The target is an HTH domain-containing protein from Bacteroidota.

Target sequence: MSNNSISKLDYLNQLIRTKATGSPERLAKKMAVCKRSVFSYLDILRELGAKIAYDQYKKTYYYEEAGTFNFKFQKES

Starting antibody Fv, with VH and VL each numbered sequentially: VH: EVQLVESGPGLVQPSQSLSITCTVSGFSLTSYDVHWVRQSPGKGLEWLGVIYKNGDTNYNAAFISRLSITKDNSKSQVFFKMNSLQPNDTAVYYCDRADTKDYVLDYWGQGTLVTVSA VL: DVLMTQSPLSLPVSLGDQASISCRSSQTLYLLNDGNYLEWYLQKPGQSPKLLIYKGSNRYYGVPDRFSGSGSGTDFTLKISRVEAEDLGVYYCFQDFLSPSTFGGGTKLEIK

Co-folded model of the target and the binder:
């Protein structure tokens, strides 16, 4: 598995949280992926439990319910 | 019938700009993305960039400083411009349609040969 | 950029033979539970490339079932079960997962 996939999911999460994704086309450019990959990354976040909608007037994806993902290792005591 | 036809200058002098027009028929530029690919003996097939149905673009970073893709939806034309051509830019240049389901390059133009003088 | 390495560069065959063409990518093309972003194209002499296989193993419309794609991650194979004259030309693998999209160097299928 590519390390870039996890970093891209984390970046996508931050953009959705801040309502700064842009359209799918602009998001592909921001993420340095092909346009089809954008939809696949969004579907991964949906499978992990996020409800993600698109606002066509503001041109952004957003979480319908406030939340976030943490893709960092957290050490247990 | 879906068709894409590239029209270019044929011969270009070093340091000059290349302009190619892709004329499409059988589909709307407001519904489909159009990609540009070139084919040369030295580098083979190279993806150059895309203009999306909404007009936004994404360019291969190797070409971003000298490449501009625009379109006129009402004329069914996509315009490819590349500056500062050198002999290793000699290639057949294609415009390609991406389908809307899987984004595969399902229709290719016949290509236009652009030769840059040595 | 994702480097796509094809082998062999040239594959001489007799009509009716099975042919096997390899493509390796410098990065994985598999996205978790979504599949592999790998395509195969055939360019016949004097023509533009034409799509054969997408997502690693799906045949595009009109592609005969003697063509099959397999593999995952970084290693992919295109097989032709019985080569016909219309199958001759250059085969390219192509990734559309990471930008820029990149092609392999090609494998020429030719009569020996």
């Amino acid at each position: 598995m590519s390390n870039n996939s996890i970093s891209k999911l984390d970046y996508l999460n931050q953009l959705i949280r801040t309502k700064a994704t842009g359209s799918p086309e602009r998001l592909a450019k921001k993420m340095a992926v092909c346009k089809r990959s954008v939809f696949s990354y969004l579907d991964i976040l949906r499978e992990l439990g996020a409800k993600i909608a698109y606002d066509q007037y503001k041109k952004t994806y957003y979480y319908e319910e406030a939340g976030t993902f943490n893709f960092k290792f957290q050490k247990e005591s | 019938e879906v068709q894409l036809v590239e029209s270019g200058p044929g011969l270009v002098q070093p340091s000059q700009s290349l302009s190619i027009t892709c004329t499409v028929s059988g589909f709307s530029l407001t519904s489909y993305d159009v990609h540009w690919v070139r084919q040369s003996p030295g580098k083979g097939l190279e993806w150059l960039g895309v203009i999306y149905k909404n007009g936004d673009t994404n360019y291969n970073a190797a070409f971003i400083s000298r490449l501009s893709i625009t379109k006129d939806n009402s004329k069914s034309q996509v315009f490819f411009k590349m500056n500062s051509l050198q002999p290793n830019d000699t290639a057949v240049y294609y415009c390609d349609r991406a389908d809307t389901k899987d984004y595969v390059l399902d229709y290719w133009g016949q290509g236009t040969l652009v030769t840059v003088s040595a | 950029d994702v480097l796509m390495t094809q082998s062999p560069l040239s594959l001489p065959v007799s009509l009716g033979d099975q042919a096997s063409i390899s493509c390796r990518s410098s990065q994985t093309l598999y996205l978790l539970n979504d599949g592999n972003y790998l395509e195969w194209y055939l360019q016949k002499p004097g023509q533009s490339p034409k799509l054969l296989i997408y997502k690693g193993s799906n045949r595009y419309y009109g592609v005969p079932d003697r063509f099959s794609g397999s593999g995952s991650g970084t290693d992919f194979t295109l097989k032709i079960s019985r080569v016909e004259a219309e199958d001759l030309g250059v085969y390219y693998c192509f990734q559309d997962f990471l930008s820029p999209s990149t092609f392999g160097g090609g494998t020429k299928l030719e009569i020996k």

None of these binders was made or tested, so every structure and every effect on binding is a prediction.

The variant VH Asn54Lys is predicted to bind more weakly than the starting design, which serves as the reference. Asn54, in CDR-H2, lies against target Glu25 and hydrogen-bonds to it, whereas the lysine finds no lasting contact with the target. A positive charge might seem a natural partner for glutamate, but the short amide is probably better placed than a long, flexible side chain. Asn54 stays.

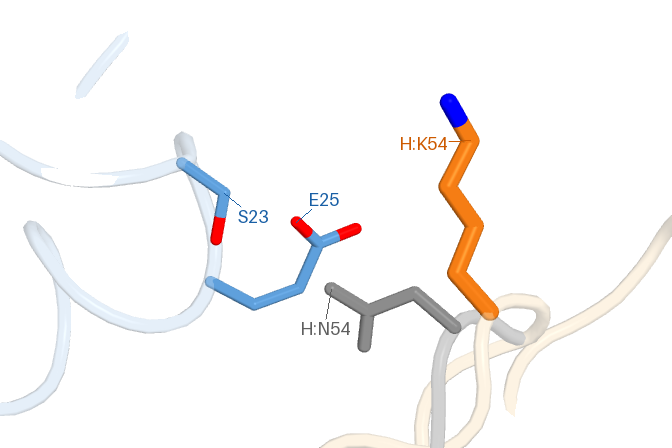
VH Asn54Lys, with the old side chain in gray, the new one in orange, and target Ser23 and Glu25 in blue. These views use one predicted model apiece and draw its polar contacts as dashes; the text follows the consensus of the predictions, so the two can differ.

VL Leu31Ser, in CDR-L1, leaves predicted binding about the same. The leucine rests on target Ser40, Tyr41 and Ile44, and the serine trades that packing for a hydrogen bond to Ser40. Nearby, VL Leu32 gains contact with target Ser5 and VL Asn33 with target Ile44, while VL Asp34 and Tyr37 lose their hydrogen bonds to target Ser40. Gains and losses appear to cancel, and the reference keeps its leucine.

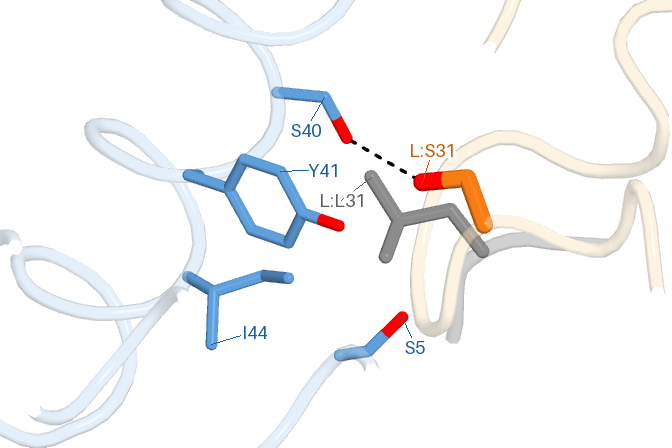
VL Leu31Ser beside target Ser5, Ser40, Tyr41 and Ile44.

With VL Asp96Tyr and Leu98Val together in CDR-L3, the Fv is far less likely to bind, by the model. In the reference, VL Asp96 only grazes target Cys34 and Ser37, as VL Leu98 does target Lys8 and Ala32 through Cys34. The variant cannot be placed reliably on the target, and such light contacts do not explain the loss. Replacing a small acid with a bulky ring near target Arg36 may contribute, but neither mutation is tried alone. Both are dropped.

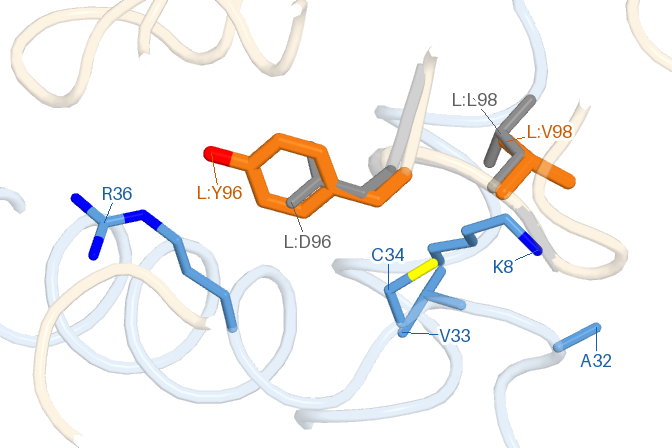
VL Asp96Tyr and Leu98Val laid onto the reference pose, with target Lys8, Ala32, Val33, Cys34 and Arg36.

Pairing VH Lys53Tyr in CDR-H2 with VL Ser99Phe in CDR-L3 is predicted to stabilize the complex. VH residue 53 only brushes target Glu25 and Lys35, before and after. VL Phe99 keeps the serine's main-chain hydrogen bond with target Ala32 and its packing against Ala32 and Val33. Elsewhere, VH Asn58 meets target Lys29, and VH Asn54 loses its packing against target Glu25. The phenyl ring may cover the nonpolar patch more fully, and removing a lysine near target Lys35 may ease repulsion, but the two effects cannot be separated. This variant becomes the reference.

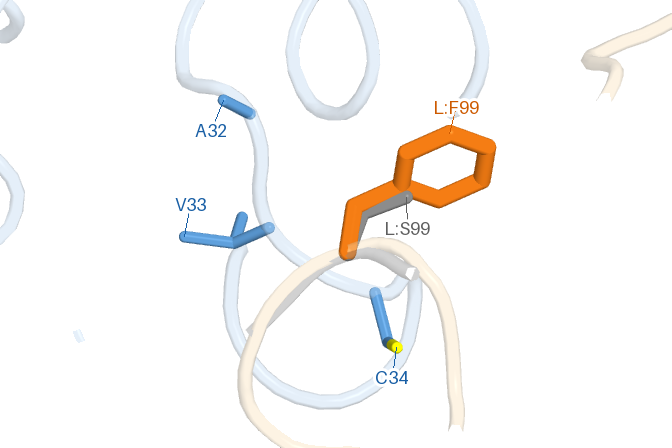
VL Ser99Phe with target Ala32, Val33 and Cys34.

The CDR-L1 variant VL Tyr37Phe is predicted to bind more tightly. The ring still lies against target Arg36, although the hydrogen bond to target Ser40 is gone, and VL Lys55 now touches that arginine too. An interface hydroxyl must give up its bonds to water, so one reading is that this hydrogen bond does not repay the cost. Phe37 is carried forward.

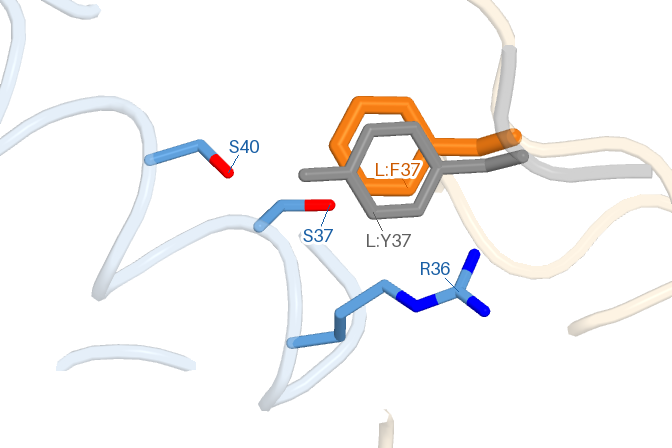
VL Tyr37Phe next to target Arg36, Ser37 and Ser40.

VH Asp56Trp, in CDR-H2, is predicted to destabilize the complex severely. The aspartate forms a salt bridge with target Arg26, and with tryptophan the model finds no dependable binding arrangement. Loss of the charge pair, added bulk or both could be responsible. The reference is unchanged.

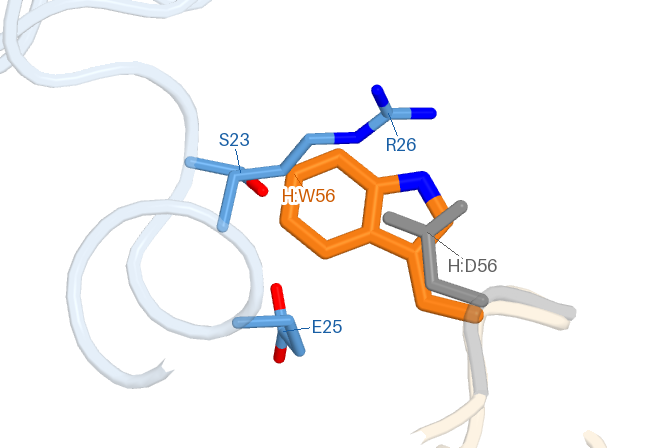
VH Asp56Trp superimposed on the reference pose, with target Ser23, Glu25 and Arg26.

In the same loop, VH Tyr52Trp gives a variant predicted to bind much more weakly. Tyr52 sits against both target Glu25 and Lys35, while tryptophan keeps only the Glu25 contact. Being aromatic is evidently not enough here: the tyrosine's particular shape may be what lets it lie along both side chains. The mutation is not kept.

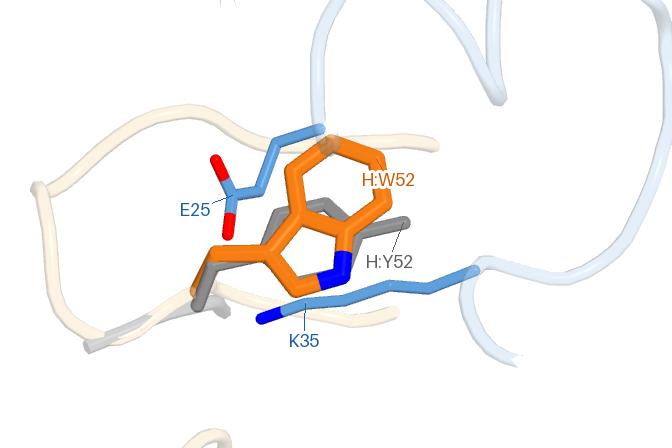
VH Tyr52Trp with target Glu25 and Lys35.

Combining VH Asp102Trp in CDR-H3 with VL Phe37Glu in CDR-L1 makes the Fv far less likely to bind, by the model. Both original residues engage target Arg36, VH Asp102 through a backbone hydrogen bond and VL Phe37 through packing. The variant has no reliably modelled complex. Glutamate could in principle pair with the arginine, but changing two of its neighbors at once may disrupt the site that holds it. Either mutation could be the cause, and neither is retained.

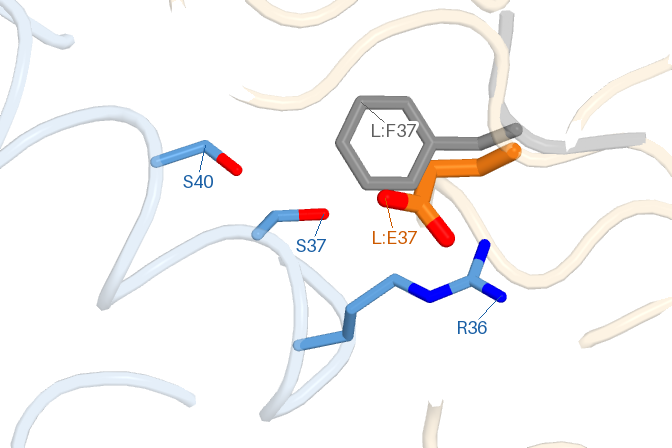
VL Phe37Glu laid onto the reference pose, near target Arg36, Ser37 and Ser40.

VH Tyr52Asn is predicted to destabilize the complex greatly. Like tryptophan, asparagine keeps the contact with target Glu25 and loses the one with Lys35. VH Asp56 also ends up close to target Glu25, bringing two negative charges together. A larger and a smaller replacement now share the same lost contact, which suggests that reaching target Lys35 is an important part of the tyrosine's role. Tyr52 remains in the reference.

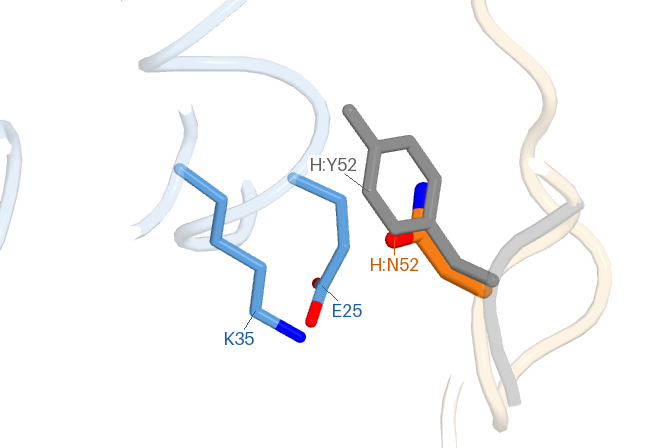
VH Tyr52Asn beside target Glu25 and Lys35.

A variant carrying VL Leu31Tyr and Phe99Asn is much less likely to bind, according to the model. In the reference, VL Leu31 covers target Ser40, Tyr41 and Ile44, and VL Phe99 covers target Ala32 and Val33 while bonding to the Ala32 backbone. No convincing placement emerges for the variant. Tyrosine may crowd the helix face, and asparagine may suit the nonpolar patch poorly, though their separate effects are unknown. Both mutations are discarded.

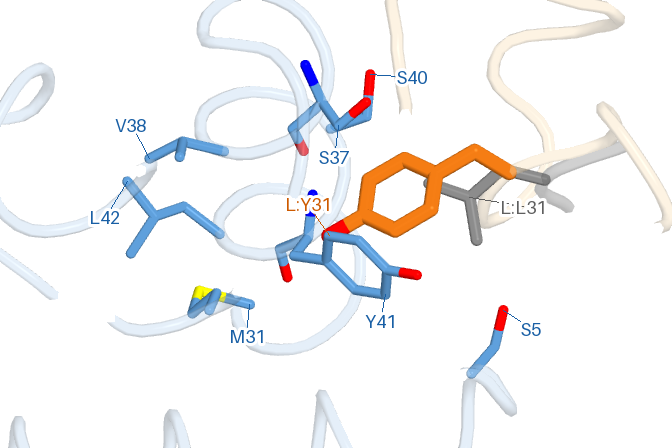
VL Leu31Tyr overlaid on the reference pose, among target residues including Ser5, Ser37, Ser40 and Tyr41.

With VL Asp34Lys, in CDR-L1, the Fv is predicted to bind more tightly. The aspartate touches and hydrogen-bonds to target Ser40. The lysine gives up that bond but runs along target Ser40, Asp43 and Ile44 and forms a salt bridge with Glu47. Meanwhile, VL Lys55 loses its packing against target Arg36. Length and charge probably both help, with the hydrocarbon stem lying on the helix and the amine reaching an acidic patch. This variant is the new reference.

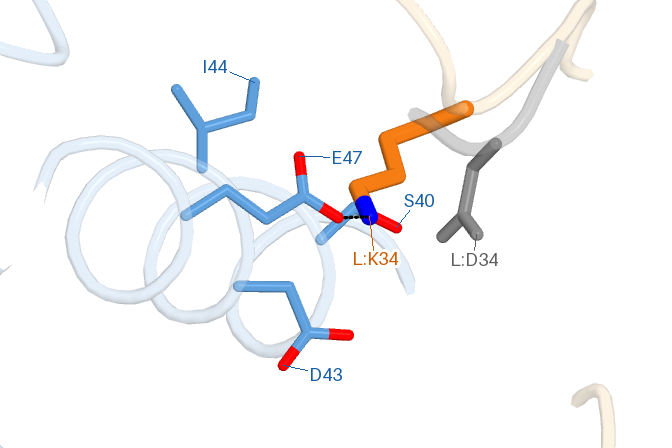
VL Asp34Lys with target Ser40, Asp43, Ile44 and Glu47.

By the model, VH Tyr52Arg together with VH Tyr103Ser leaves the Fv far less likely to bind. Tyr52 spans target Glu25 and Lys35, while Tyr103, in CDR-H3, lies against target Lys35, Arg36 and Phe39. The variant yields no trustworthy bound structure. Removing both rings around target Lys35 is a plausible cause, although the importance of VH Tyr103 alone cannot be read from this pair. Both tyrosines stay.

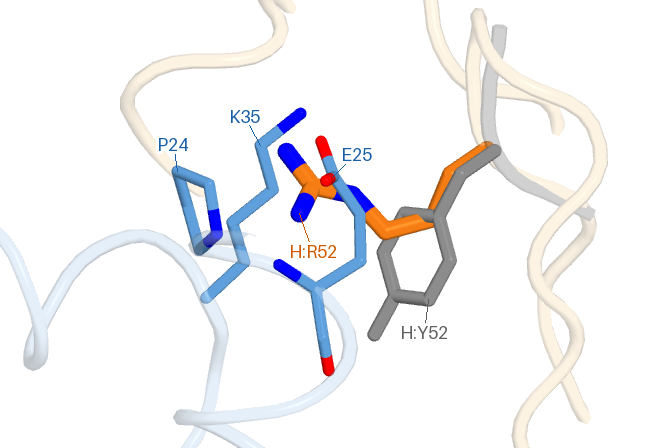
VH Tyr52Arg laid onto the reference pose, with target Pro24, Glu25 and Lys35.

The combination of VH Asp56Arg and VL Phe37Ser is predicted to bind more weakly. VH Arg56 still touches target Arg26, but a salt bridge has become a meeting of like charges. VL Ser37 hydrogen-bonds to target Arg36 in place of the ring's packing, and VL Asp96 loses its own packing against that arginine. Repulsion and reduced packing probably outweigh the new bond, in unknown proportions. The reference stands.

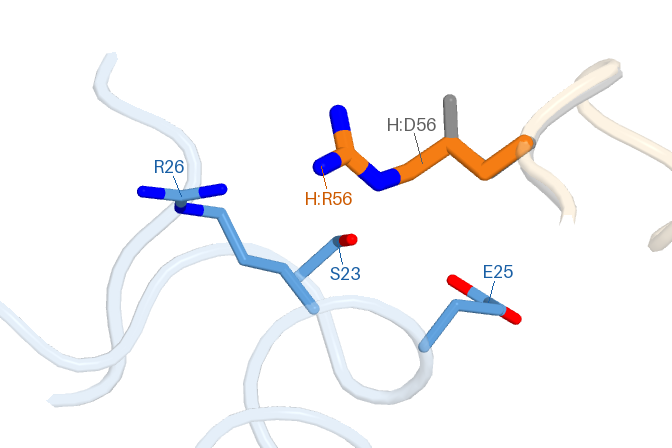
VH Asp56Arg near target Ser23, Glu25 and Arg26.

When VH Tyr52Lys is joined by VL Gln27Tyr in CDR-L1, the model makes binding far less likely. The mutations remove the ring that meets target Glu25 and Lys35 and the glutamine that touches and hydrogen-bonds to target Asn3. The variant's position is too uncertain to assign new contacts. The earlier single mutations at VH 52 suggest that losing the tyrosine could suffice, so the effect of VL Tyr27 remains open. Neither mutation is adopted.

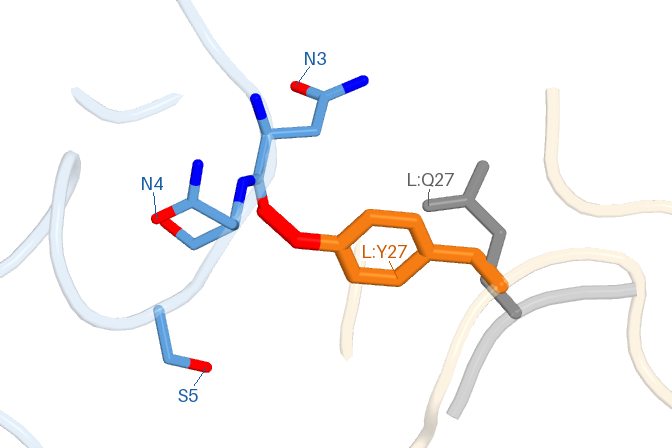
VL Gln27Tyr with target Asn3, Asn4 and Ser5.

VL Leu31Met in CDR-L1 plus VL Ser101Thr in CDR-L3 is predicted to destabilize the complex strongly. Methionine keeps the leucine's contacts with target Ser40, Tyr41 and Ile44 and adds Ser37. VL residue 101 only skims target Cys34 in either form, and VL Lys55 again touches target Arg36. These contacts do not account for so large a loss, and the pair is set aside.

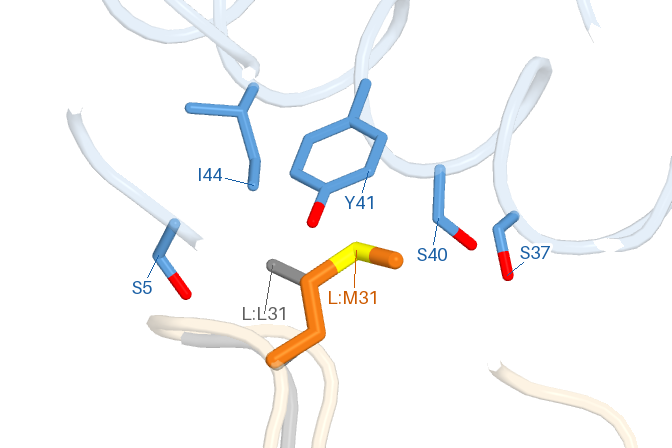
VL Leu31Met beside target Ser5, Ser37, Ser40, Tyr41 and Ile44.

The best design overall carries VH Lys53Tyr and VL Asp34Lys, Tyr37Phe and Ser99Phe. It is predicted to bind much more tightly than the starting Fv, and its interface is modelled with confidence.

Final sequence: VH: EVQLVESGPGLVQPSQSLSITCTVSGFSLTSYDVHWVRQSPGKGLEWLGVIYYNGDTNYNAAFISRLSITKDNSKSQVFFKMNSLQPNDTAVYYCDRADTKDYVLDYWGQGTLVTVSA VL: DVLMTQSPLSLPVSLGDQASISCRSSQTLYLLNKGNFLEWYLQKPGQSPKLLIYKGSNRYYGVPDRFSGSGSGTDFTLKISRVEAEDLGVYYCFQDFLFPSTFGGGTKLEIK

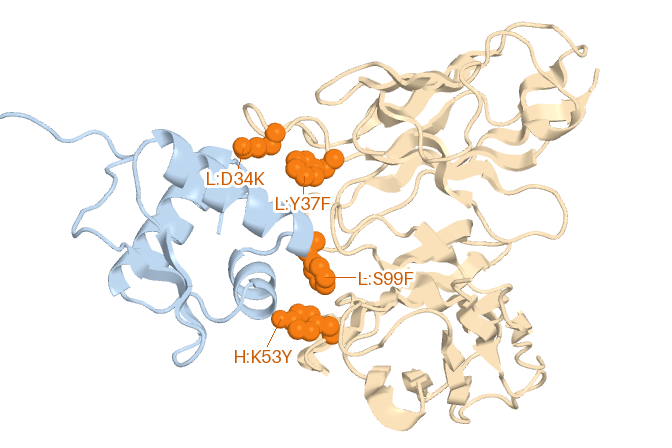
The whole final complex, with the target in pale blue, the binder in pale orange and the side chains that differ from the start as orange spheres.

The predictions favor a binder that surrounds target Lys35 and Arg36 with rings and acids. VH Tyr52 and Tyr103 and VL Phe37 supply packing, while VH Asp33 pairs with target Lys35 and VL Glu39 and Asp96 pair with target Arg36. Single mutations support tyrosine at VH 52 and phenylalanine over tyrosine at VL 37. They also support asparagine at VH 54 for target Glu25, aspartate at VH 56 for target Arg26, and a long, positive side chain at VL 34 for target Glu47.

In CDR-L3, the favored design uses VL Phe97 and Phe99 to combine packing with main-chain bonds to target Cys34 and Ala32, though the gain with VL Phe99 is seen only alongside VH Tyr53. VL 31 accepts leucine or serine. The predictions argue against replacing VH Tyr52, putting lysine at VH 54, or trading the acid at VH 56 for bulk. Less certainly, because the evidence comes from paired mutations, they also disfavor a positive charge at VH 56, larger residues at VL 31, and removing the rings or acids around target Arg36.